# Reading a minibinder interface on a GIY-YIG domain

The surface in question combines helices, strands and loops, and offers a mix of aromatic side chains, positive charges and small polar groups. It belongs to a GIY-YIG domain-containing protein from an unclassified Brussowvirus, and it is covered by a helical minibinder of 67 residues.

Target sequence: MNLKIYSITNKINNKKYIGVTKDLDTRKRKHFWELKNNRHSNEKLQRDCNVFGASALEVEILEELKYATKKEGFKKEVFYIGKYNSCDDGYNMSY

Starting binder: MKTFRELMFLLKFGDEEQEEEAIEQLRAIVRRARENGSPAYYRQKNALYDVLEVLADDEELRRVLSD

Every structure and every verdict on binding here is computed, and none has been tested by experiment. Each candidate adds mutations to the template, the best binder so far, and is compared with it.

## 1. F13H/A47L

Q: Binder Phe13, in helix 1, rests on target Phe74 and Lys75, while Ala47, in helix 3, meets target Tyr95. What do histidine and leucine do in their places?

A: Predicted binding is weaker. His13 keeps Phe74 and hydrogen-bonds to the Tyr95 backbone but leaves Lys75, and Leu47 lies against target Ser41 instead of Tyr95. Binder Phe4 and Met8 also lose Tyr95. Poorer packing on that ring may be the cost, though either mutation could be responsible.

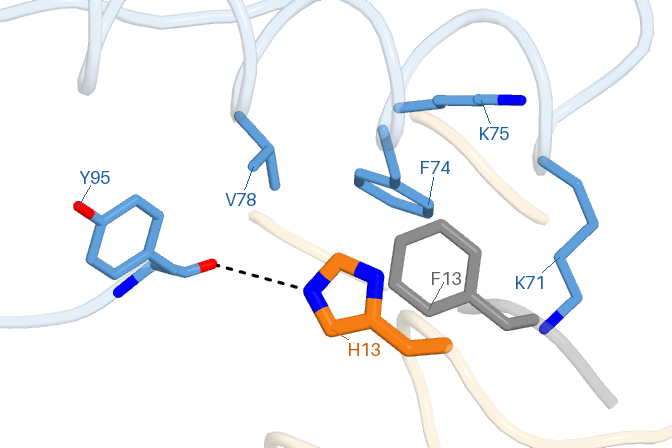
F13H near target Phe74, Lys75 and Tyr95, with the old side chain gray, the new one orange and target residues blue. Throughout, dashed lines are the polar contacts of just the one model drawn; the discussion ignores those that don't recur across predictions.

## 2. M8L/I23A

Q: Met8 in helix 1 leans on target Tyr95, and Ile23 in helix 2 has no lasting target contact. How does this pair of nonpolar replacements fare?

A: The calculation disfavors it. Leu8 still reaches Tyr95 and Ala23 stays clear of the target, but hydrogen bonds vanish from binder Lys12 to Tyr95 and from the Gly14 backbone to target Lys70. Either mutation might subtly reposition helix 1.

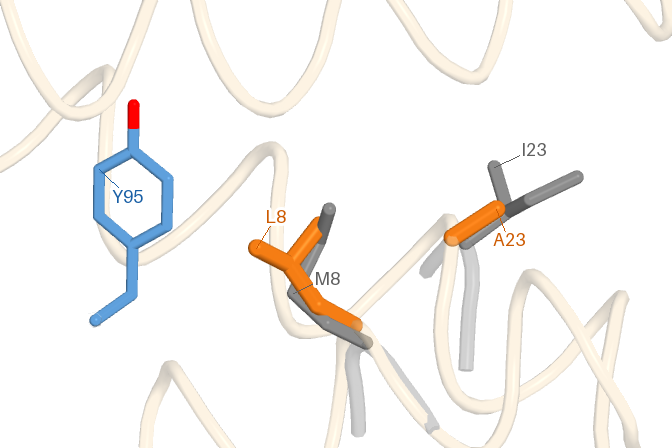
M8L and I23A, shown with target Tyr95.

## 3. F4I/E19Y/D50E

Q: Phe4 in helix 1 contacts target Tyr95. Glu19 in helix 2 and Asp50 in helix 3 form salt bridges with target Lys70 and Arg27, respectively. What if all three change?

A: The predicted loss is large, and no reliable bound arrangement emerges. Tyrosine cannot supply the charge of Glu19, glutamate reaches farther than aspartate, and isoleucine lacks a ring. Any of these could matter.

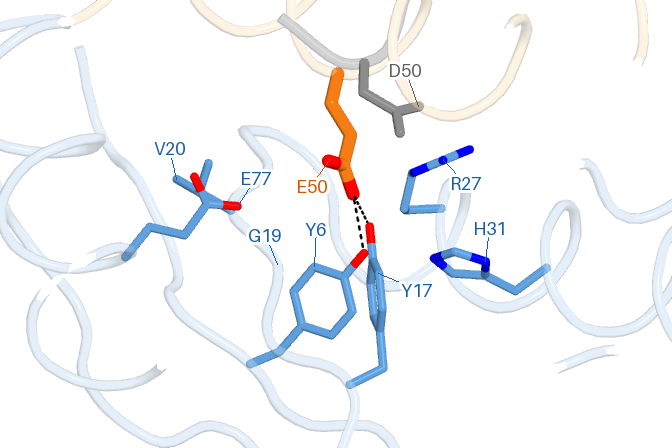
D50E amid target residues including Val20, Arg27, His31 and Glu77.

## 4. R5E

Q: Arg5 in helix 1 lies against target Tyr95. What follows from reversing its charge?

A: Predicted binding is much weaker. Glu5 makes no stable contact, binder Phe4 and Met8 come off Tyr95, and Lys12 shifts its hydrogen bond to that residue's backbone. Tyr95 ends the target chain, so its ring and terminal carboxylate plausibly suit a long cation better than an acid.

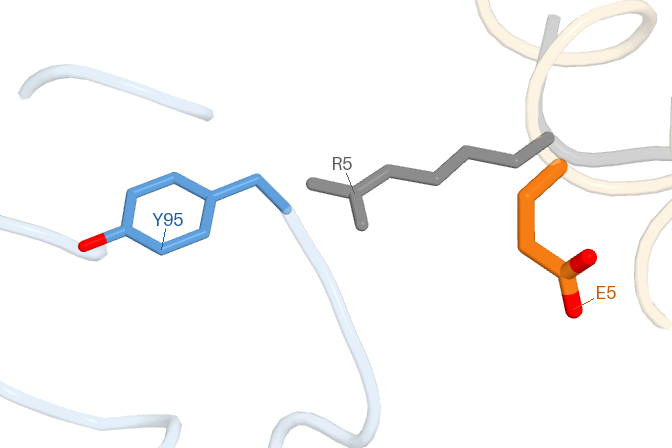
R5E beside target Tyr95.

## 5. L11F/A47V/V51A

Q: The backbone of Leu11, in helix 1, hydrogen-bonds to target Lys70. In helix 3, Ala47 touches target Tyr95 and Val51 touches target Phe74. What happens when two grow and the third shrinks?

A: The predicted effect is strongly negative, although all three positions keep their partners. Binder Lys12 takes over from Gly14 in bonding to Lys70, and Glu53 trades target Thr21 for Lys30. These shifts do not readily explain so large a drop.

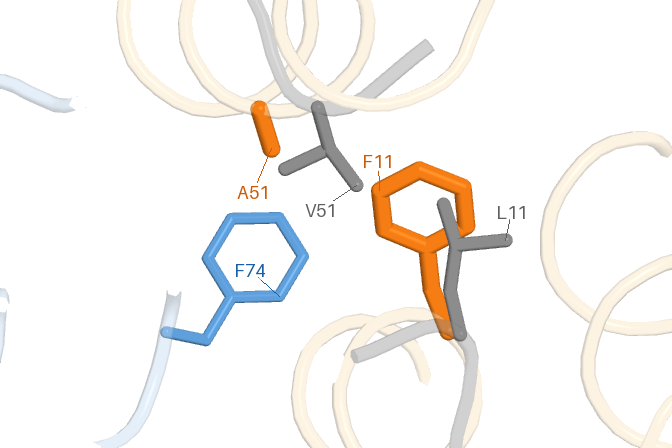
L11F and V51A, shown with target Phe74.

## 6. Y49H

Q: Tyr49 in helix 3 has no persistent contact with the target. Does a smaller ring matter here?

A: Predicted binding is essentially unchanged, and the template stays. His49 is also out of contact. Binder Glu53 loses its hydrogen bond to target Thr21, which suggests that this bond is dispensable.

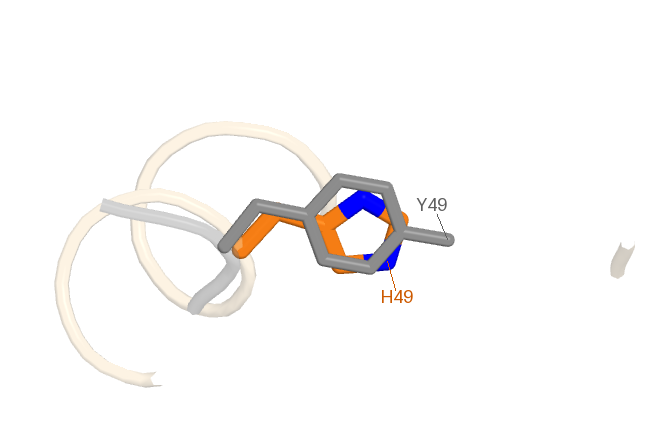
Y49H, with no target residue near enough to draw.

## 7. L55I

Q: Leu55, at the end of helix 3, sits against target Lys70. What does moving the branch in its side chain do?

A: It brings a predicted gain, and L55I enters the template. Ile55 touches target Phe74 as well as Lys70, and binder Tyr49 now meets target Lys30. Branching closer to the backbone probably fits better between the aromatic ring and the lysine's hydrocarbon stem.

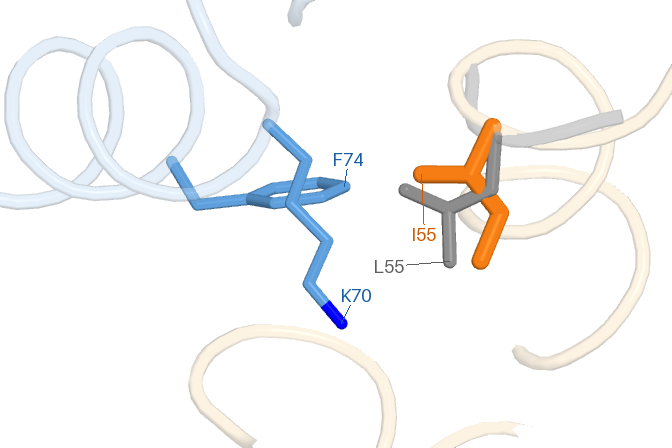
L55I next to target Lys70 and Phe74.

## 8. F13H

Q: Binder Phe13 still covers target Phe74 and Lys75. How does histidine fare without an accompanying mutation?

A: This candidate is expected to be a weaker binder. Again His13 gives up Lys75 and bonds to the target's Tyr95 backbone, while binder Phe4 and Met8 leave Tyr95 and Leu11 loses target Lys70. New contacts, including binder Asn46 to target Glu34, do not compensate. The site appears to prefer the larger, nonpolar ring.

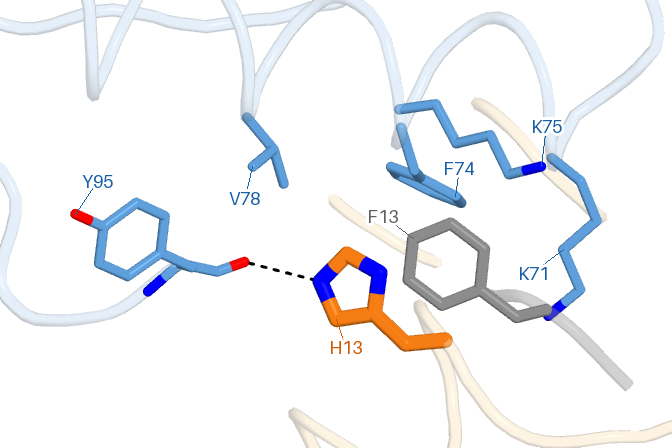
F13H among target Lys71, Phe74, Lys75, Val78 and Tyr95.

## 9. L10A/F13M/D15L

Q: Leu10 in helix 1 and Asp15 in the following loop only graze target Lys70, while Phe13 lies on target Phe74 and Lys75. What comes of replacing them together?

A: The calculation strongly disfavors the combination and cannot place the binder with confidence. Losing the Phe13 ring may contribute, as may removing an acid near Lys70, but the effects cannot be separated.

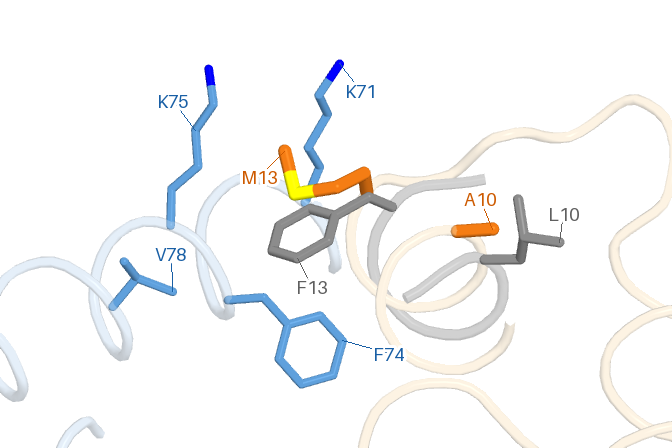
F13M and L10A, with target Lys71, Phe74, Lys75 and Val78.

## 10. F9E/A56M

Q: Phe9 in helix 1 makes no regular target contact, and Ala56, in the loop after helix 3, hydrogen-bonds through its backbone to target Lys22. What do glutamate and methionine bring?

A: Predicted binding is stronger, so both are carried forward. Glu9 has no steady partner, Met56 keeps the backbone bond, and binder Ile55 actually loses target Phe74. The contacts leave the gain unexplained, although added negative charge might suit this lysine-rich surface.

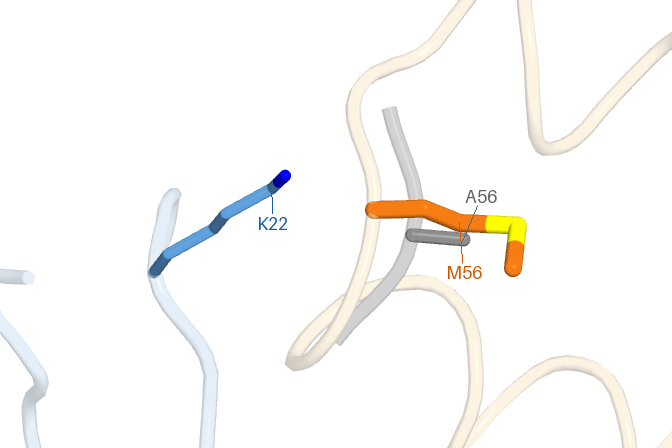
A56M beside target Lys22.

## 11. F13I/E53Q/M56Y

Q: Phe13 contacts target Phe74 and Lys75. Glu53 in helix 3 hydrogen-bonds to target Thr21, and its backbone, like that of Met56, bonds to target Lys22. How does this trio of mutations compare?

A: The result is a predicted loss. Ile13 touches target Lys71 in place of its former partners. Gln53 bonds to Thr21 and the target's Val20 backbone and rests on target Arg27, while Tyr56 retains Lys22. The new polar contacts may fail to repay the lost ring and charge.

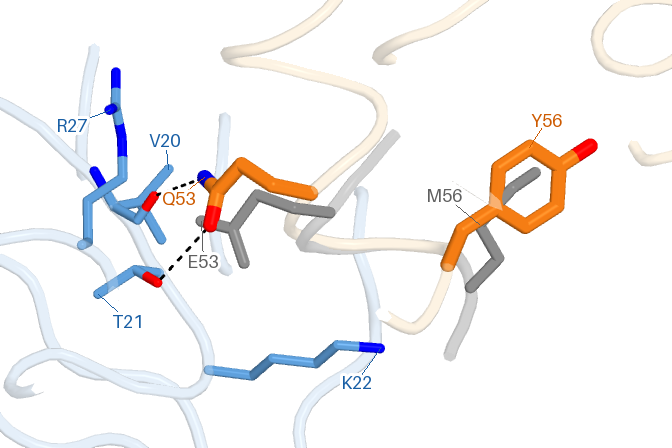
E53Q and M56Y near target Val20, Thr21, Lys22 and Arg27.

## 12. Y42H/L48F/Y49H

Q: In helix 3, Tyr42 bonds to the backbone of target Arg39 and touches target Ser41, Leu48 has no stable target contact, and Tyr49 meets target Lys30. What if all three are exchanged?

A: The calculation favors this candidate, which becomes the template. None of the new side chains holds a steady target contact. However, binder Asn46 regains a hydrogen bond to Ser41, Ile55 returns to target Phe74, and Glu53 swaps target Thr21 for a salt bridge with Lys30. Helix 3 may settle better, though no single mutation can take the credit.

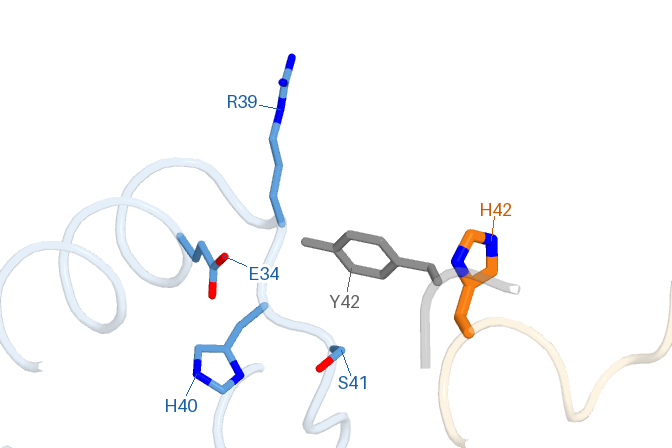
Y42H with target Glu34, Arg39, His40 and Ser41.

## 13. V51W/V54W

Q: Val51 and Val54 in helix 3 both press on target Phe74, and Val54 also meets target Val20. What is the effect of two tryptophans?

A: Predicted binding is far weaker, with no dependable model of the complex. The valines lie in the nonpolar middle of the interface, where there is probably too little room for both bulky rings.

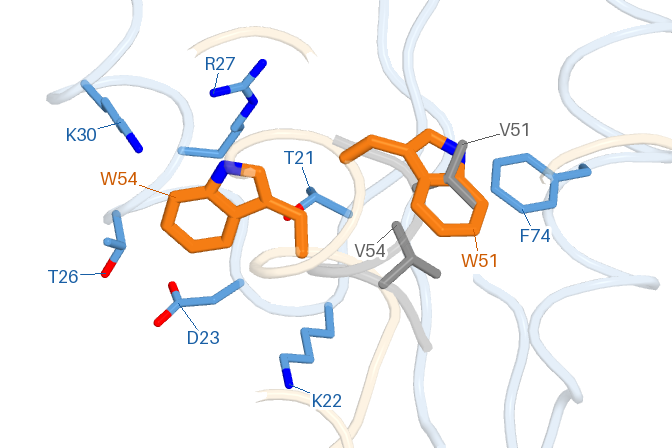
V51W and V54W, with target residues including Thr21, Arg27, Lys30 and Phe74.

## 14. K12Y/V54A

Q: Lys12 in helix 1 lies along target Phe74 and hydrogen-bonds to target Tyr95, while Val54 contacts target Val20 and Phe74. What happens with tyrosine and alanine there?

A: A large predicted loss follows, and the binder's placement becomes uncertain. Tyrosine removes a flexible, charged arm, and alanine may leave a gap over Val20. Either could be to blame.

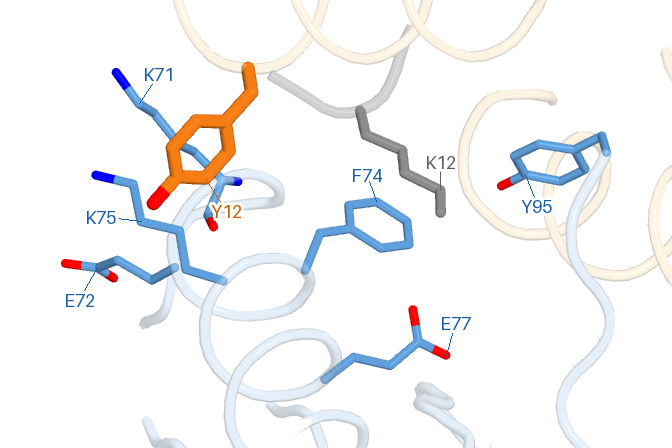
K12Y, with the variant laid onto the template's pose, near target Phe74, Lys75, Glu77 and Tyr95.

## 15. K12A

Q: Binder Lys12 links target Phe74 and Tyr95. What if it alone is cut back to alanine?

A: This is expected to be a much weaker binder, and it shifts on the target. Ala12 touches Phe74 and target Lys75 but offers no side-chain hydrogen bond. Binder Met8 moves from Tyr95 to Phe74, Phe13 leaves Phe74, and Leu11 loses target Lys70. Lysine's long stem and charged tip seem to hold helix 1 in register.

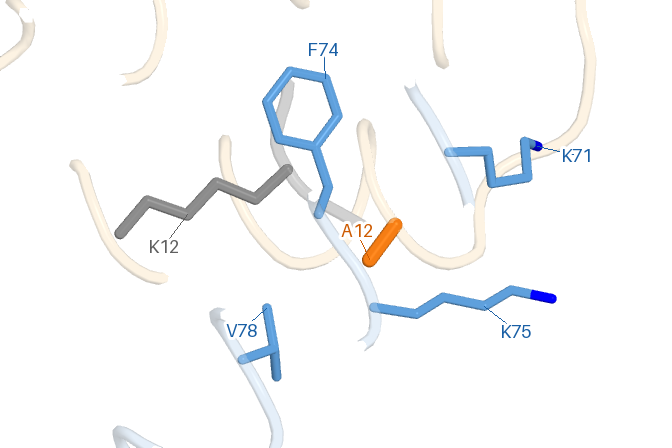
K12A, with the old binder laid onto the new pose, near target Lys71, Phe74, Lys75 and Val78.

## 16. L10E/R43T

Q: Leu10 brushes target Lys70, and Arg43 in helix 3 brushes target Ser94 and Tyr95. Do an acid and a short polar residue change anything?

A: The predicted effect is about neutral, so neither is adopted. Glu10 only skims Lys70, and Thr43 lightly touches target Ser41. Both positions seem peripheral enough to tolerate these replacements.

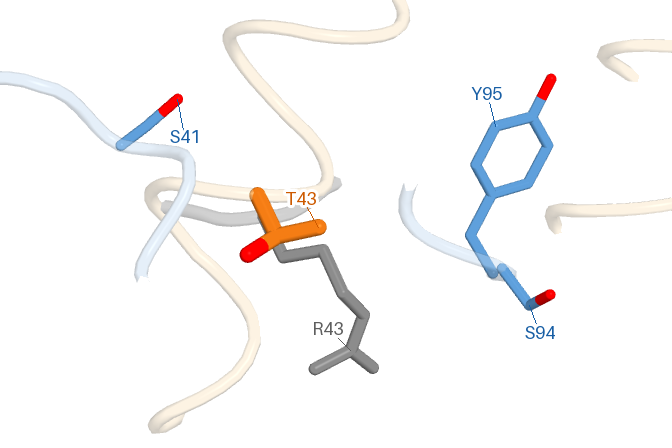
R43T with target Ser41, Ser94 and Tyr95.

## 17. L10G/I55K

Q: Leu10 is marginally in contact with target Lys70, while Ile55 nestles against Lys70 and target Phe74. How do glycine and lysine perform?

A: The predicted effect is sharply negative. Gly10 loses contact. Lys55 keeps both partners and adds a backbone bond to Lys70, but binder Leu11, Gly14 and Glu19 all lose their bonds to that lysine. The new positive charge may repel it, and glycine may also loosen helix 1.

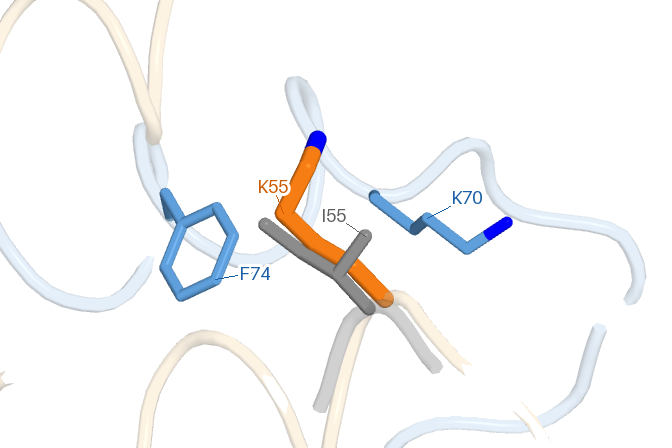
I55K beside target Lys70 and Phe74.

## 18. N46L/A47I

Q: In helix 3, Asn46 touches and hydrogen-bonds to target Ser41, and Ala47 meets target Tyr95. What do two larger nonpolar residues do?

A: The calculation disfavors them. Both keep their neighbors, but the leucine side chain cannot hydrogen-bond to Ser41. That missing bond or crowding at position 47 could account for the result.

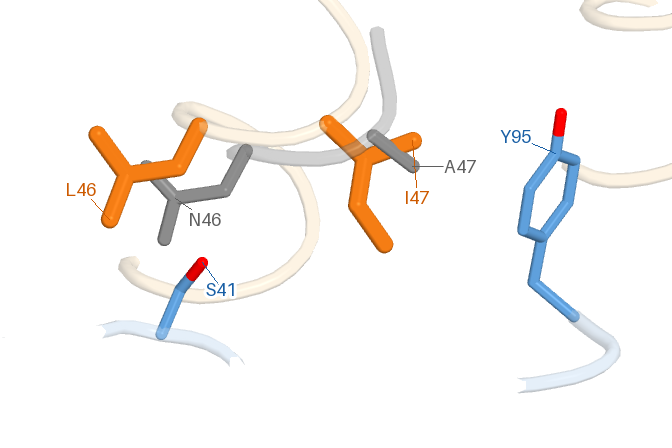
N46L and A47I near target Ser41 and Tyr95.

## What this target wants from a binder

The best design is candidate 12, which carries F9E/Y42H/L48F/Y49H/L55I/A56M. Its modelled interface is confident, and its predicted binding is much stronger than that of the starting binder.

Final binder: MKTFRELMELLKFGDEEQEEEAIEQLRAIVRRARENGSPAYHRQKNAFHDVLEVIMDDEELRRVLSD

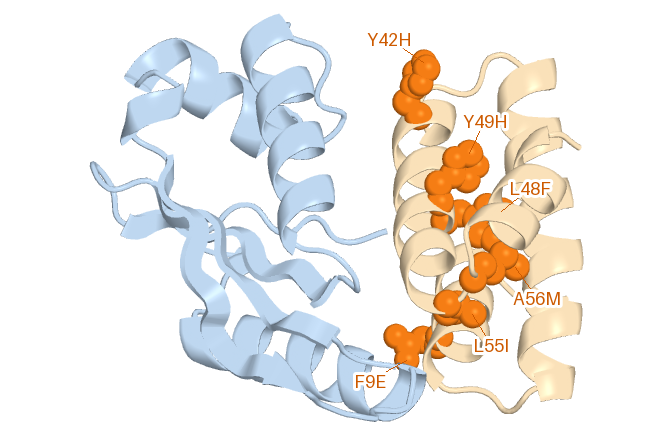
The whole final complex, with the target pale blue, the binder pale orange and side chains that differ from the start as orange spheres.

The predictions favor a binder that encloses target Phe74 and Tyr95. On helix 1, single mutations support a long, positive Arg5 against Tyr95, Lys12 spanning both rings, and a nonpolar aromatic Phe13 over Phe74 and Lys75. Binder Phe4 and Met8 add packing on Tyr95. On helix 3, isoleucine is favored over leucine at 55. Combined mutations suggest, less firmly, keeping a small Ala47 and compact nonpolar Val51 and Val54.

Around this core, the favored model pairs binder acids with target bases: Glu19 with Lys70, Asp50 with Arg27, and Glu53 with Lys30. Binder Asn46 hydrogen-bonds to target Ser41, while the backbones of Leu11 and Gly14 hold target Lys70 and that of Met56 holds target Lys22.

The calculations argue against an acid at binder position 5, truncating Lys12 or replacing Phe13. They also disfavor combinations that put tryptophans at 51 and 54, enlarge Ala47 or place lysine at 55.